Interviewer: The target is a HEAT repeat protein from Paenibacillaceae: MSGTADLDFELKMCGKKVYVTYFELWDKPGFNDRPVREQMRQTGKDEGGIRMCIQAARRIAESGLQREALKVIANSPRVDPAARDKARVLLRS

The starting nanobody, numbered sequentially along its chain, is: EVQLVESGGGLVQPGGSLRLSCTASGMIERILVMGWYRQAPGNQRELAATIVSYFIEFYADSVKGRFTISRDKNTVYLQMNSLKPEDTAVYYCHLIARLRGGDYDDYWGQGTQVTVSS

Predicted complex (target, then binder):
């Protein structure tokens, strides 16, 4: 149980769409970031943005706020509809 | 072990269409990502299209509007319309999946040649 993340800040750093898109690859503390890093690189994210996003995902997971992050995303009207729908599906799991 | 079986490549004239398919099988517990990368001679392998879960599609700028990715369970398709000579490449099926007893990792097909030429 490490420190508590500022969820709004972390979701701005990673991006709500990106966070939920790859949720299953970074929802657990200690996740291996190699597959998600490569996927983000290939979809156009620069190395600085990739590092910030992975660090945000780790802080969310370390703080146990993964489900709260999904709730925020599911209720975000400006987030891509497919990303909101994925968050809702993940919340029902 | 994971097996990826690709099909649908070939020779086509500019403006033509092809449909690639790739079926994943083996000791797979969950597939998160399916997609297609391509590699032309002398170039690095690059993303053409990828679909995350069943919901979220990404396309390279060079193929947007012409290519459509779709997924049905363990099979991914790439519908390629309005083909151009610059689409000539080996197309590789790509998977991010969790095998039984393992973590998520990348898996790659052997590739199928697409040639667009007059």
């Amino acid at each position: 149980m490490s420190g508590t993340a500022d969820l709004d800040f972390e979701l701005k750093m990673c991006g709500k769409k990106v966070y939920v898109t790859y949720f299953e690859l970074w929802d657990k503390p200690g996740f291996n970031d190699r597959p998600v890093r490569e996927q983000m690189r290939q979809t156009g994210k620069d190395e600085g943005g990739i590092r910030m996003c992975i660090q945000a995902a780790r802080r969310i997971a370390e703080s146990g706020l993964q489900r709260e992050a999904l709730k925020v995303i599911a209720n975000s009207p400006r987030v891509d509809p497919a990303a909101r729908d994925k968050a809702r599906v993940l919340l029902r799991s | 072990e994971v097996q990826l079986v690709e099909s649908g490549g070939g020779l086509v004239q500019p403006g033509g269409s092809l449909r690639l398919s790739c079926t994943a099988s083996g000791m797979i517990e969950r597939i998160l990502v399916m997609g297609w990368y391509r590699q032309a001679p002398g170039n690095q392998r690059e993303l053409a299209a990828t679909i995350v879960s069943y919901f979220i599609e990404f396309y390279a700028d060079s193929v947007k509007g012409r290519f459509t990715i779709s997924r049905d369970k363990n099979t991914v398709y790439l519908q390629m319309n309005s083909l151009k000579p610059e689409d000539t490449a080996v197309y590789y099926c790509h998977l991010i999946a969790r095998l039984r007893g393992g973590d998520y990792d990348d898996y790659w097909g052997q590739g199928t040649q697409v040639t667009v030429s007059s």

Designer: Every structure and outcome here reflects a prediction model's view of the interface, with nothing measured in a lab.

Interviewer: The first round is Y104->W, in the binder's CDR3. What happens?

Designer: It is predicted to stabilize the complex. Tyrosine rests against the target's helical residues E24 and L25. Tryptophan keeps both contacts and adds a hydrogen bond to the backbone of E24. Its broader ring probably covers this patch more fully while supplying a well-placed donor. This design becomes the template for further substitutions.

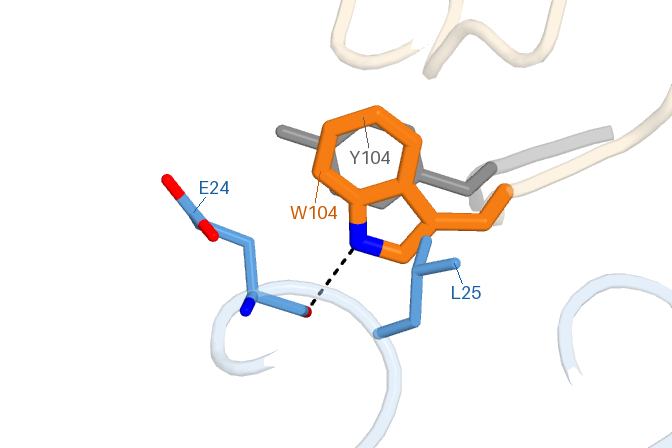
Y104->W beside target E24 and L25, with the old side chain gray, the new one orange and target residues blue. Throughout, dashed lines are the polar contacts of just the one model drawn; the description keeps to bonds found in a majority of the models.

Interviewer: What about F58->L, in CDR2?

Designer: By the model, that design is less likely to bind. Phenylalanine lies against the target's T21 and T43, whereas leucine only grazes T43. Although binder S53 and I56 gain contact with target K86, the ring's reach seems to matter more. F58 stays.

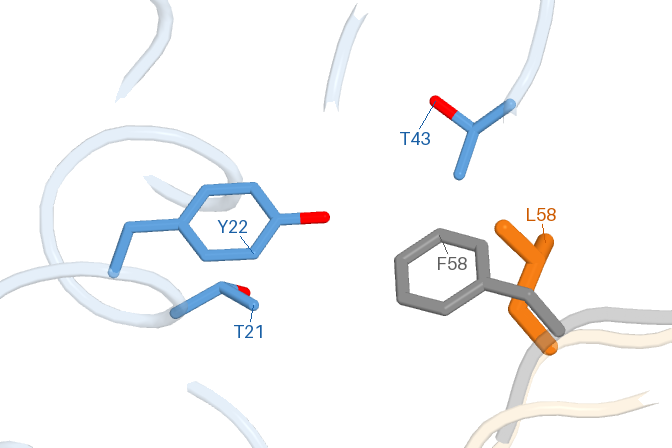
F58->L with target T21, Y22 and T43.

Interviewer: And T50->L, also in CDR2?

Designer: The substitution is predicted to destabilize the complex. Threonine hydrogen-bonds to the target's Q39. Leucine has no hydroxyl to offer and hardly meets that glutamine, so it apparently gives up a polar partnership for little hydrophobic contact. The template keeps T50.

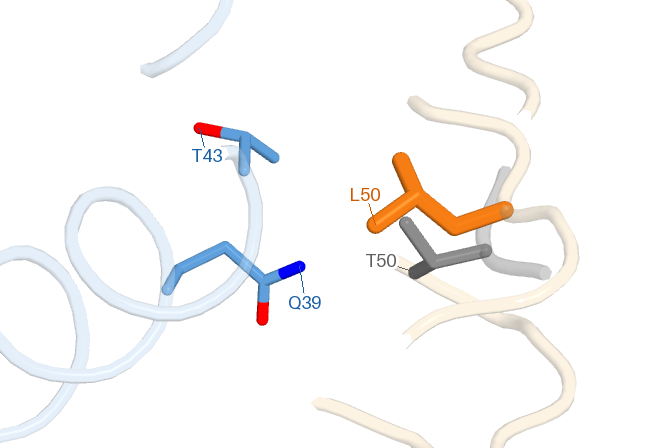
T50->L near target Q39 and T43.

Interviewer: How does W104->N fare in CDR3?

Designer: It is far less likely to bind, by the model. Asparagine still touches target L25 and makes hydrogen bonds to the L25 backbone and to target N32, but tryptophan's contacts with E24 are gone. Binder R98 and D103 gain hydrogen bonds, while binder R30 loses its salt bridge to E24. The new polar links seem a poor replacement for a large aromatic surface, and W104 remains.

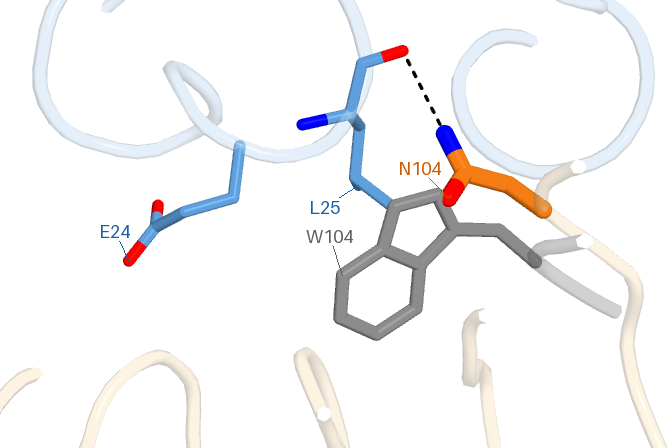
W104->N next to target E24 and L25.

Interviewer: What does I96->K do, in the same loop?

Designer: It is predicted to destabilize the complex. Isoleucine nestles against the target's L25, P35 and Q39. Lysine still reaches L25 and Q39 and hydrogen-bonds to the P35 backbone, but the binder loses T50's bond to Q39 and D106's salt bridge to target R34. A long, charged chain may fit this largely nonpolar spot badly and disturb its neighbours. I96 is retained.

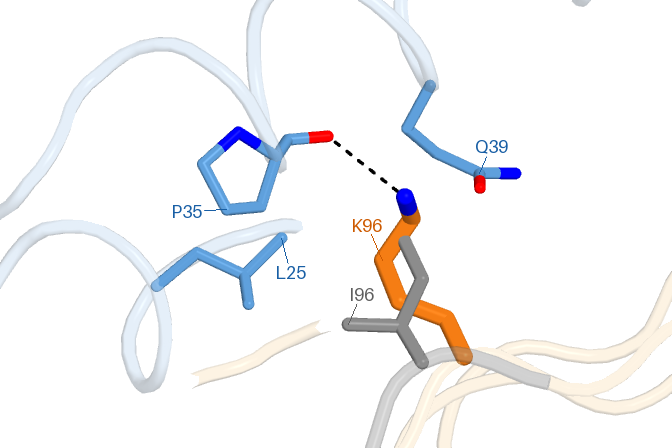
I96->K among target L25, P35 and Q39.

Interviewer: Over in CDR1, what comes of R30->N?

Designer: Predicted stability is essentially unchanged. Arginine forms a salt bridge with the target's E24, and asparagine finds no lasting partner. That bridge evidently contributes little, perhaps because water competes for the charges. With no gain, the template keeps R30.

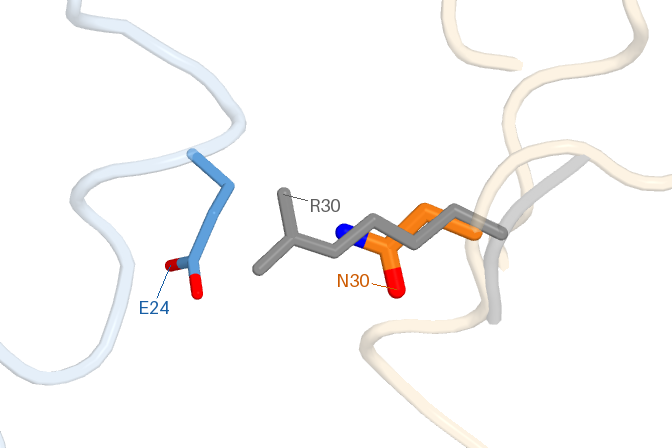
R30->N and target E24.

Interviewer: And D106->N, in CDR3?

Designer: By the model, it is about as likely to bind as the template. Aspartate pairs with the target's R34 but also sits near the negatively charged target E38. Neutral asparagine gives up the salt bridge, relieves the repulsion and hydrogen-bonds to E38. Those effects plausibly cancel, and D106 stays.

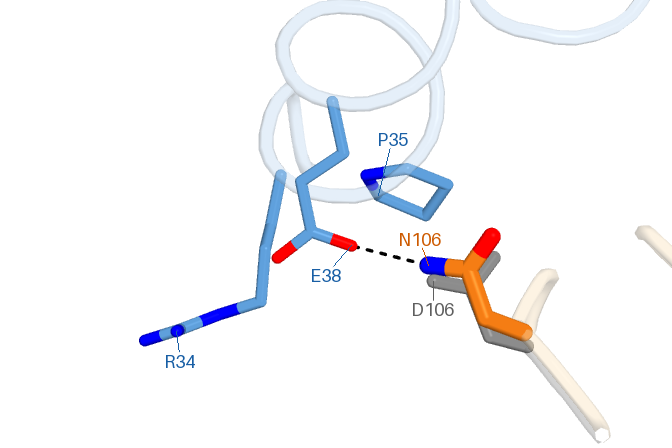
D106->N with target R34, P35 and E38.

Interviewer: What happens with I96->S?

Designer: A large destabilization is predicted. The model cannot settle on a reliable arrangement of the two proteins, so there are no new contacts to interpret. Serine is presumably too small and polar to fill isoleucine's place against target L25, P35 and Q39. Taken with lysine, this suggests a need for hydrophobic bulk, and I96 stays.

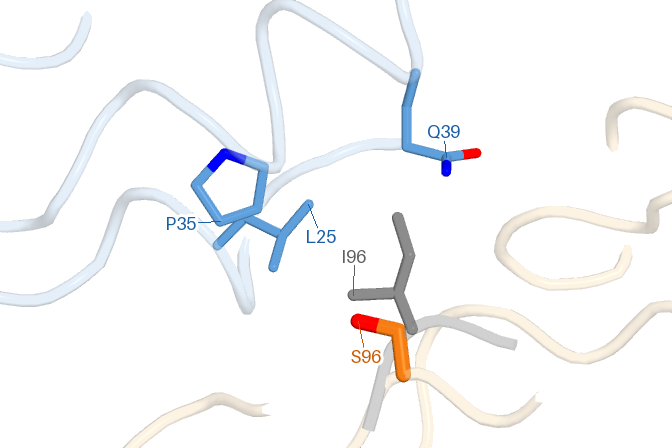
I96->S alongside target L25, P35 and Q39.

Interviewer: How about D105->V, further along CDR3?

Designer: That design is less likely to bind, by the model. Aspartate makes a salt bridge with the target's R34, while valine holds no persistent contact. The neighbouring binder D106 loses its bridge to R34 too. Leaving the arginine without either acidic partner probably explains the cost, so D105 is kept.

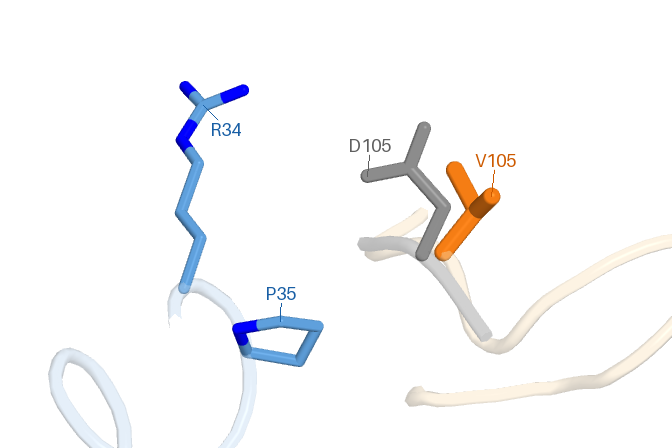
D105->V near target R34 and P35.

Interviewer: Returning to CDR2, what does F55->I do?

Designer: It is predicted to stabilize the complex. In the template, phenylalanine touches only the target's A82. Isoleucine settles among target K17, T21, A82, A83 and K86, all in helices. Its compact, branched shape seems to suit a hollow formed by alanines, threonine and the hydrocarbon stems of lysines.

The pose adjusts as well. Binder S53 now meets target T21, binder L32 trades target E24 for Y22, and binder R30 comes near the like-charged K86. The template now carries I55 and W104.

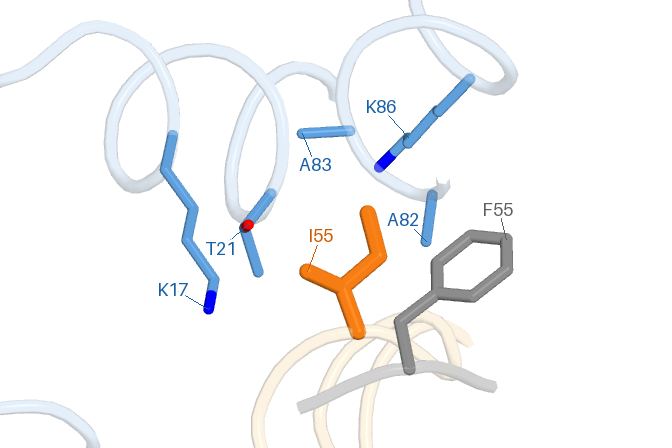
F55->I among target K17, T21, A82, A83 and K86, with the old binder overlaid on the new pose.

Interviewer: What about S53->G, close by?

Designer: The model rates it less likely to bind. Serine sits against the target's T21 and K86 and hydrogen-bonds to K86. Glycine maintains none of this, and the binder also loses T50's bond to target Q39 and I55's contact with target A83. The serine may help hold CDR2 in position, and it stays.

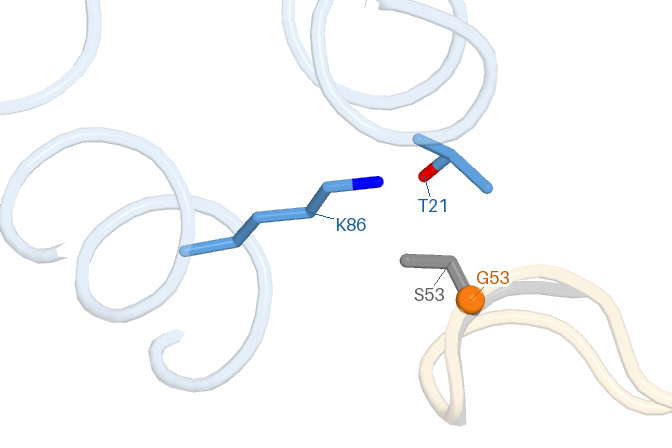
S53->G with target T21 and K86.

Interviewer: What is the outcome of D106->Q, in CDR3?

Designer: Destabilization is predicted. In the current template, D106 no longer has a consistent target partner. Glutamine merely brushes the target's E38, and binder I96 loses contact with target P35. Since asparagine was tolerated in the earlier template, the extra length may matter more than the missing charge, though the contacts leave that uncertain. D106 remains.

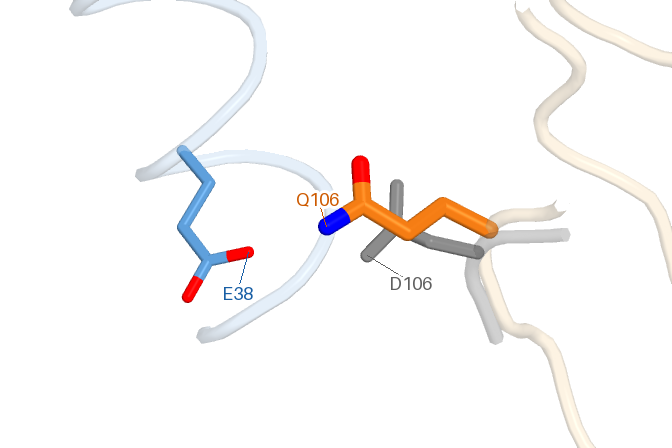
D106->Q beside target E38.

Interviewer: And E57->T, in CDR2?

Designer: It leaves predicted stability about where it was. Neither glutamate nor threonine engages the target in a lasting way, which fits a position outside the binding surface. The template is unchanged.

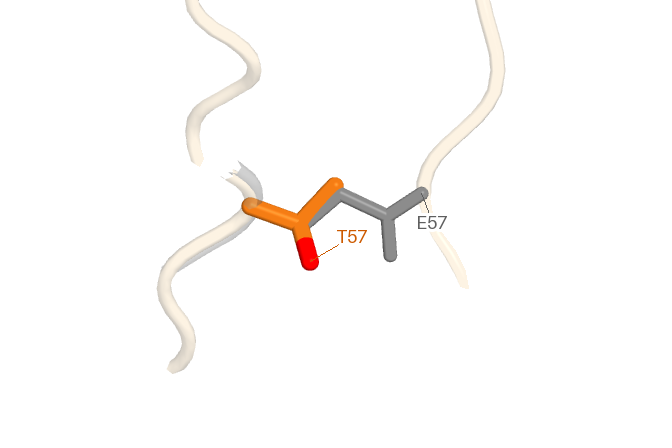
E57->T, with no target residue near enough to draw.

Interviewer: How does R30->K fare in CDR1?

Designer: By the model, it is neither more nor less likely to bind. Lysine preserves the salt bridge to the target's E24 and lies against that residue, without arginine's close approach to target K86. Since asparagine also made little difference, this position appears tolerant. R30 is carried on.

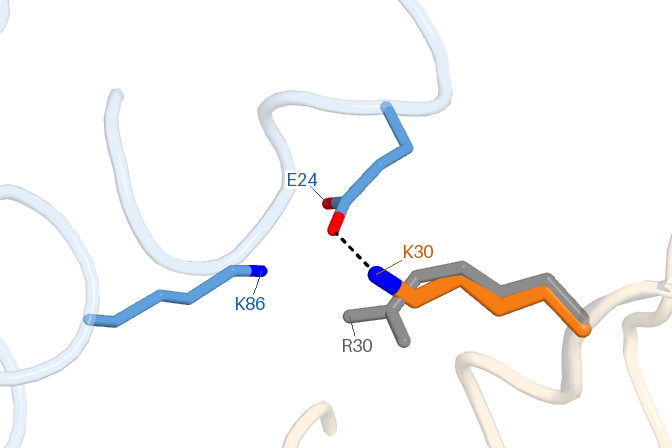
R30->K with target E24 and K86.

Interviewer: What does I55->M do in CDR2?

Designer: This substitution is predicted to destabilize the complex. Methionine keeps contact with target K86 but gives up isoleucine's hold on K17, T21, A82 and A83. Binder L32 swaps target Y22 for E24 again, and binder V33 leaves target Q39. Phenylalanine and methionine are both hydrophobic, so isoleucine's advantage probably lies in its shape. I55 stays.

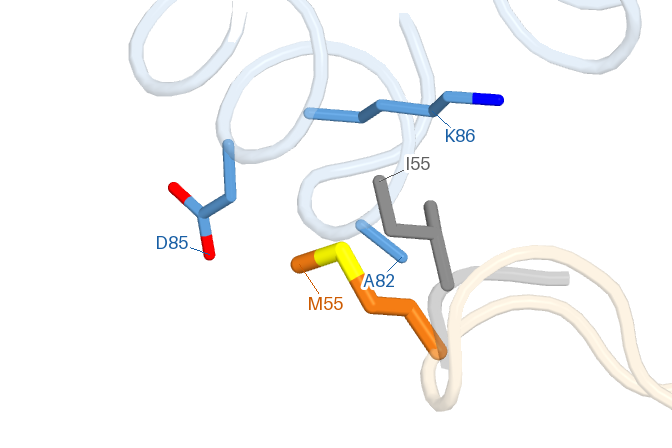
I55->M near target A82, D85 and K86, with the old binder overlaid on the new pose.

Interviewer: And S53->N, in that same loop?

Designer: It is less likely to bind, by the model. Asparagine retains serine's contacts with target T21 and K86, including the hydrogen bond to K86, and adds a bond to the T21 backbone. The contacts do not explain the outcome. The larger amide could be cramped or costly to strip of water. The template holds on to S53.

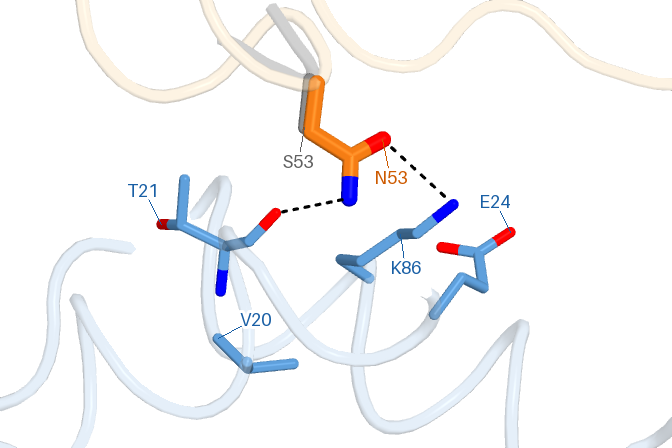
S53->N among target V20, T21, E24 and K86.

Interviewer: What comes of V33->Q, in CDR1?

Designer: The complex is predicted to be strongly destabilized. Valine leans against the target's Q39, but with glutamine the model finds no trustworthy binding geometry. A longer polar chain may crowd the interface or upset the binder's own loop, and the prediction cannot distinguish these. V33 is kept.

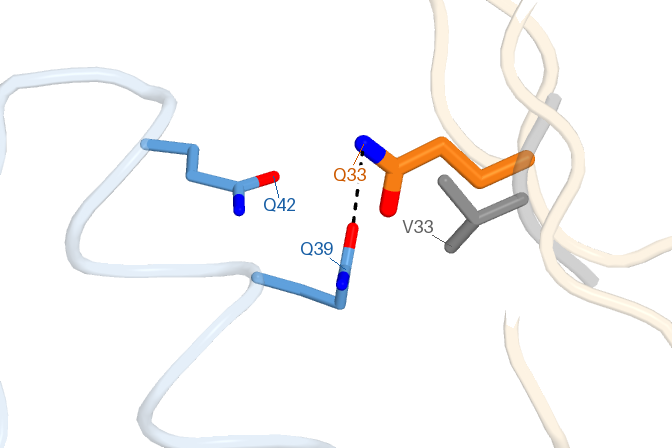
V33->Q beside target Q39 and Q42.

Interviewer: How about E29->D, also in CDR1?

Designer: No real change in stability is predicted. The side chain gets shorter and keeps its charge, and neither version stays in touch with the target. The template keeps E29.

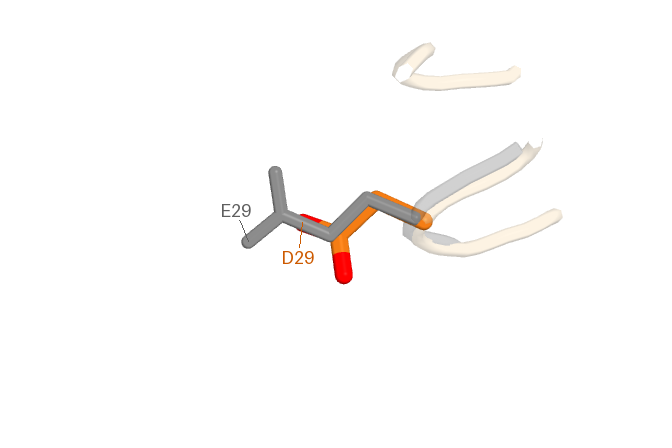
E29->D, with no target residue close enough to show.

Interviewer: And what happens with W104->T in CDR3?

Designer: By the model, it is much less likely to bind. Threonine still hydrogen-bonds to the backbone of target E24 and touches target L25, but it no longer lies against E24. Binder S53 and R98 gain bonds to the target backbone, while binder I96 loses target P35 and binder L32 shifts from target Y22 to E24. Keeping the hydrogen bond is evidently not enough. As with asparagine, the missing aromatic surface is the likely cause, and W104 stays.

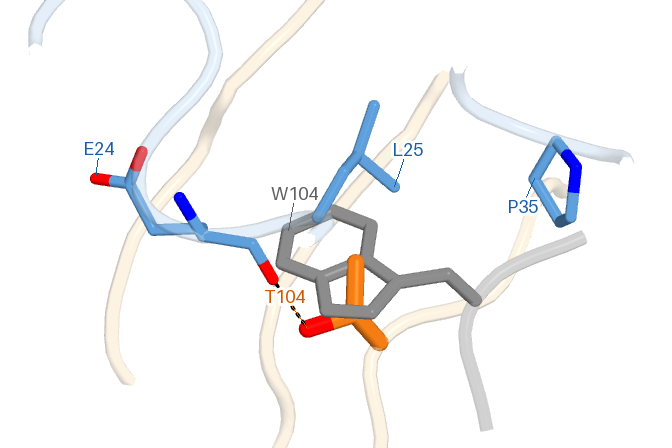
W104->T with target E24, L25 and P35.

Interviewer: Which design comes out best overall?

Designer: The one combining Y104->W and F55->I. By the model, it is far more likely to bind than the starting nanobody, and its interface is predicted with confidence. Its sequence is: EVQLVESGGGLVQPGGSLRLSCTASGMIERILVMGWYRQAPGNQRELAATIVSYIIEFYADSVKGRFTISRDKNTVYLQMNSLKPEDTAVYYCHLIARLRGGDWDDYWGQGTQVTVSS

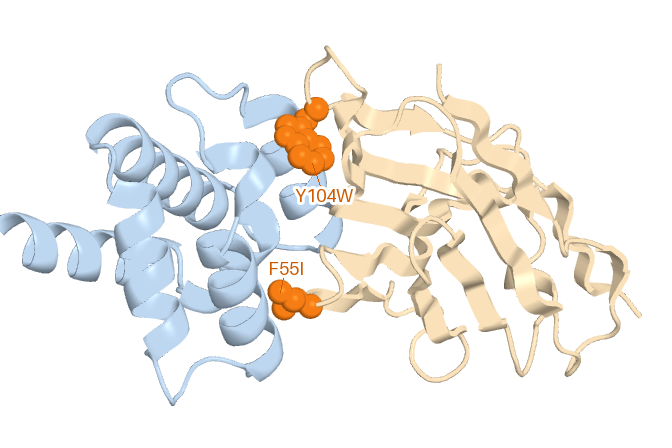
The final complex, with the target pale blue, the binder pale orange and side chains that differ from the start as orange spheres.

Interviewer: So what does this target want from a binder?

Designer: The predictions favor well-fitted hydrophobic side chains against its helices. Binder position 104 wants a large aromatic over target E24 and L25, with tryptophan the best of those tried. Position 55 wants compact, branched isoleucine among target K17, T21, A82, A83 and K86. Binder I96 against target P35 and Q39, V33 against Q39, and F58 against T43 are worth preserving. Binder L32, Y37, L47, V52 and I56 also line the interface but are untested.

Among polar residues, the model favors small hydroxyl side chains, with binder T50 bonding to target Q39 and S53 to target K86. It also prefers aspartate to valine at binder 105, although the salt bridge to target R34 is absent from the final interface. Binder positions 29, 30 and 57 tolerate the substitutions tried, and 106 accepts asparagine in the earlier template.

The predictions argue against small polar residues at 104, polar or charged ones at 96, glutamine at 33 or 106, leucine at 50 or 58, methionine at 55, and shrinking or enlarging S53. Above all, they discourage trading a close hydrophobic fit for extra hydrogen bonds.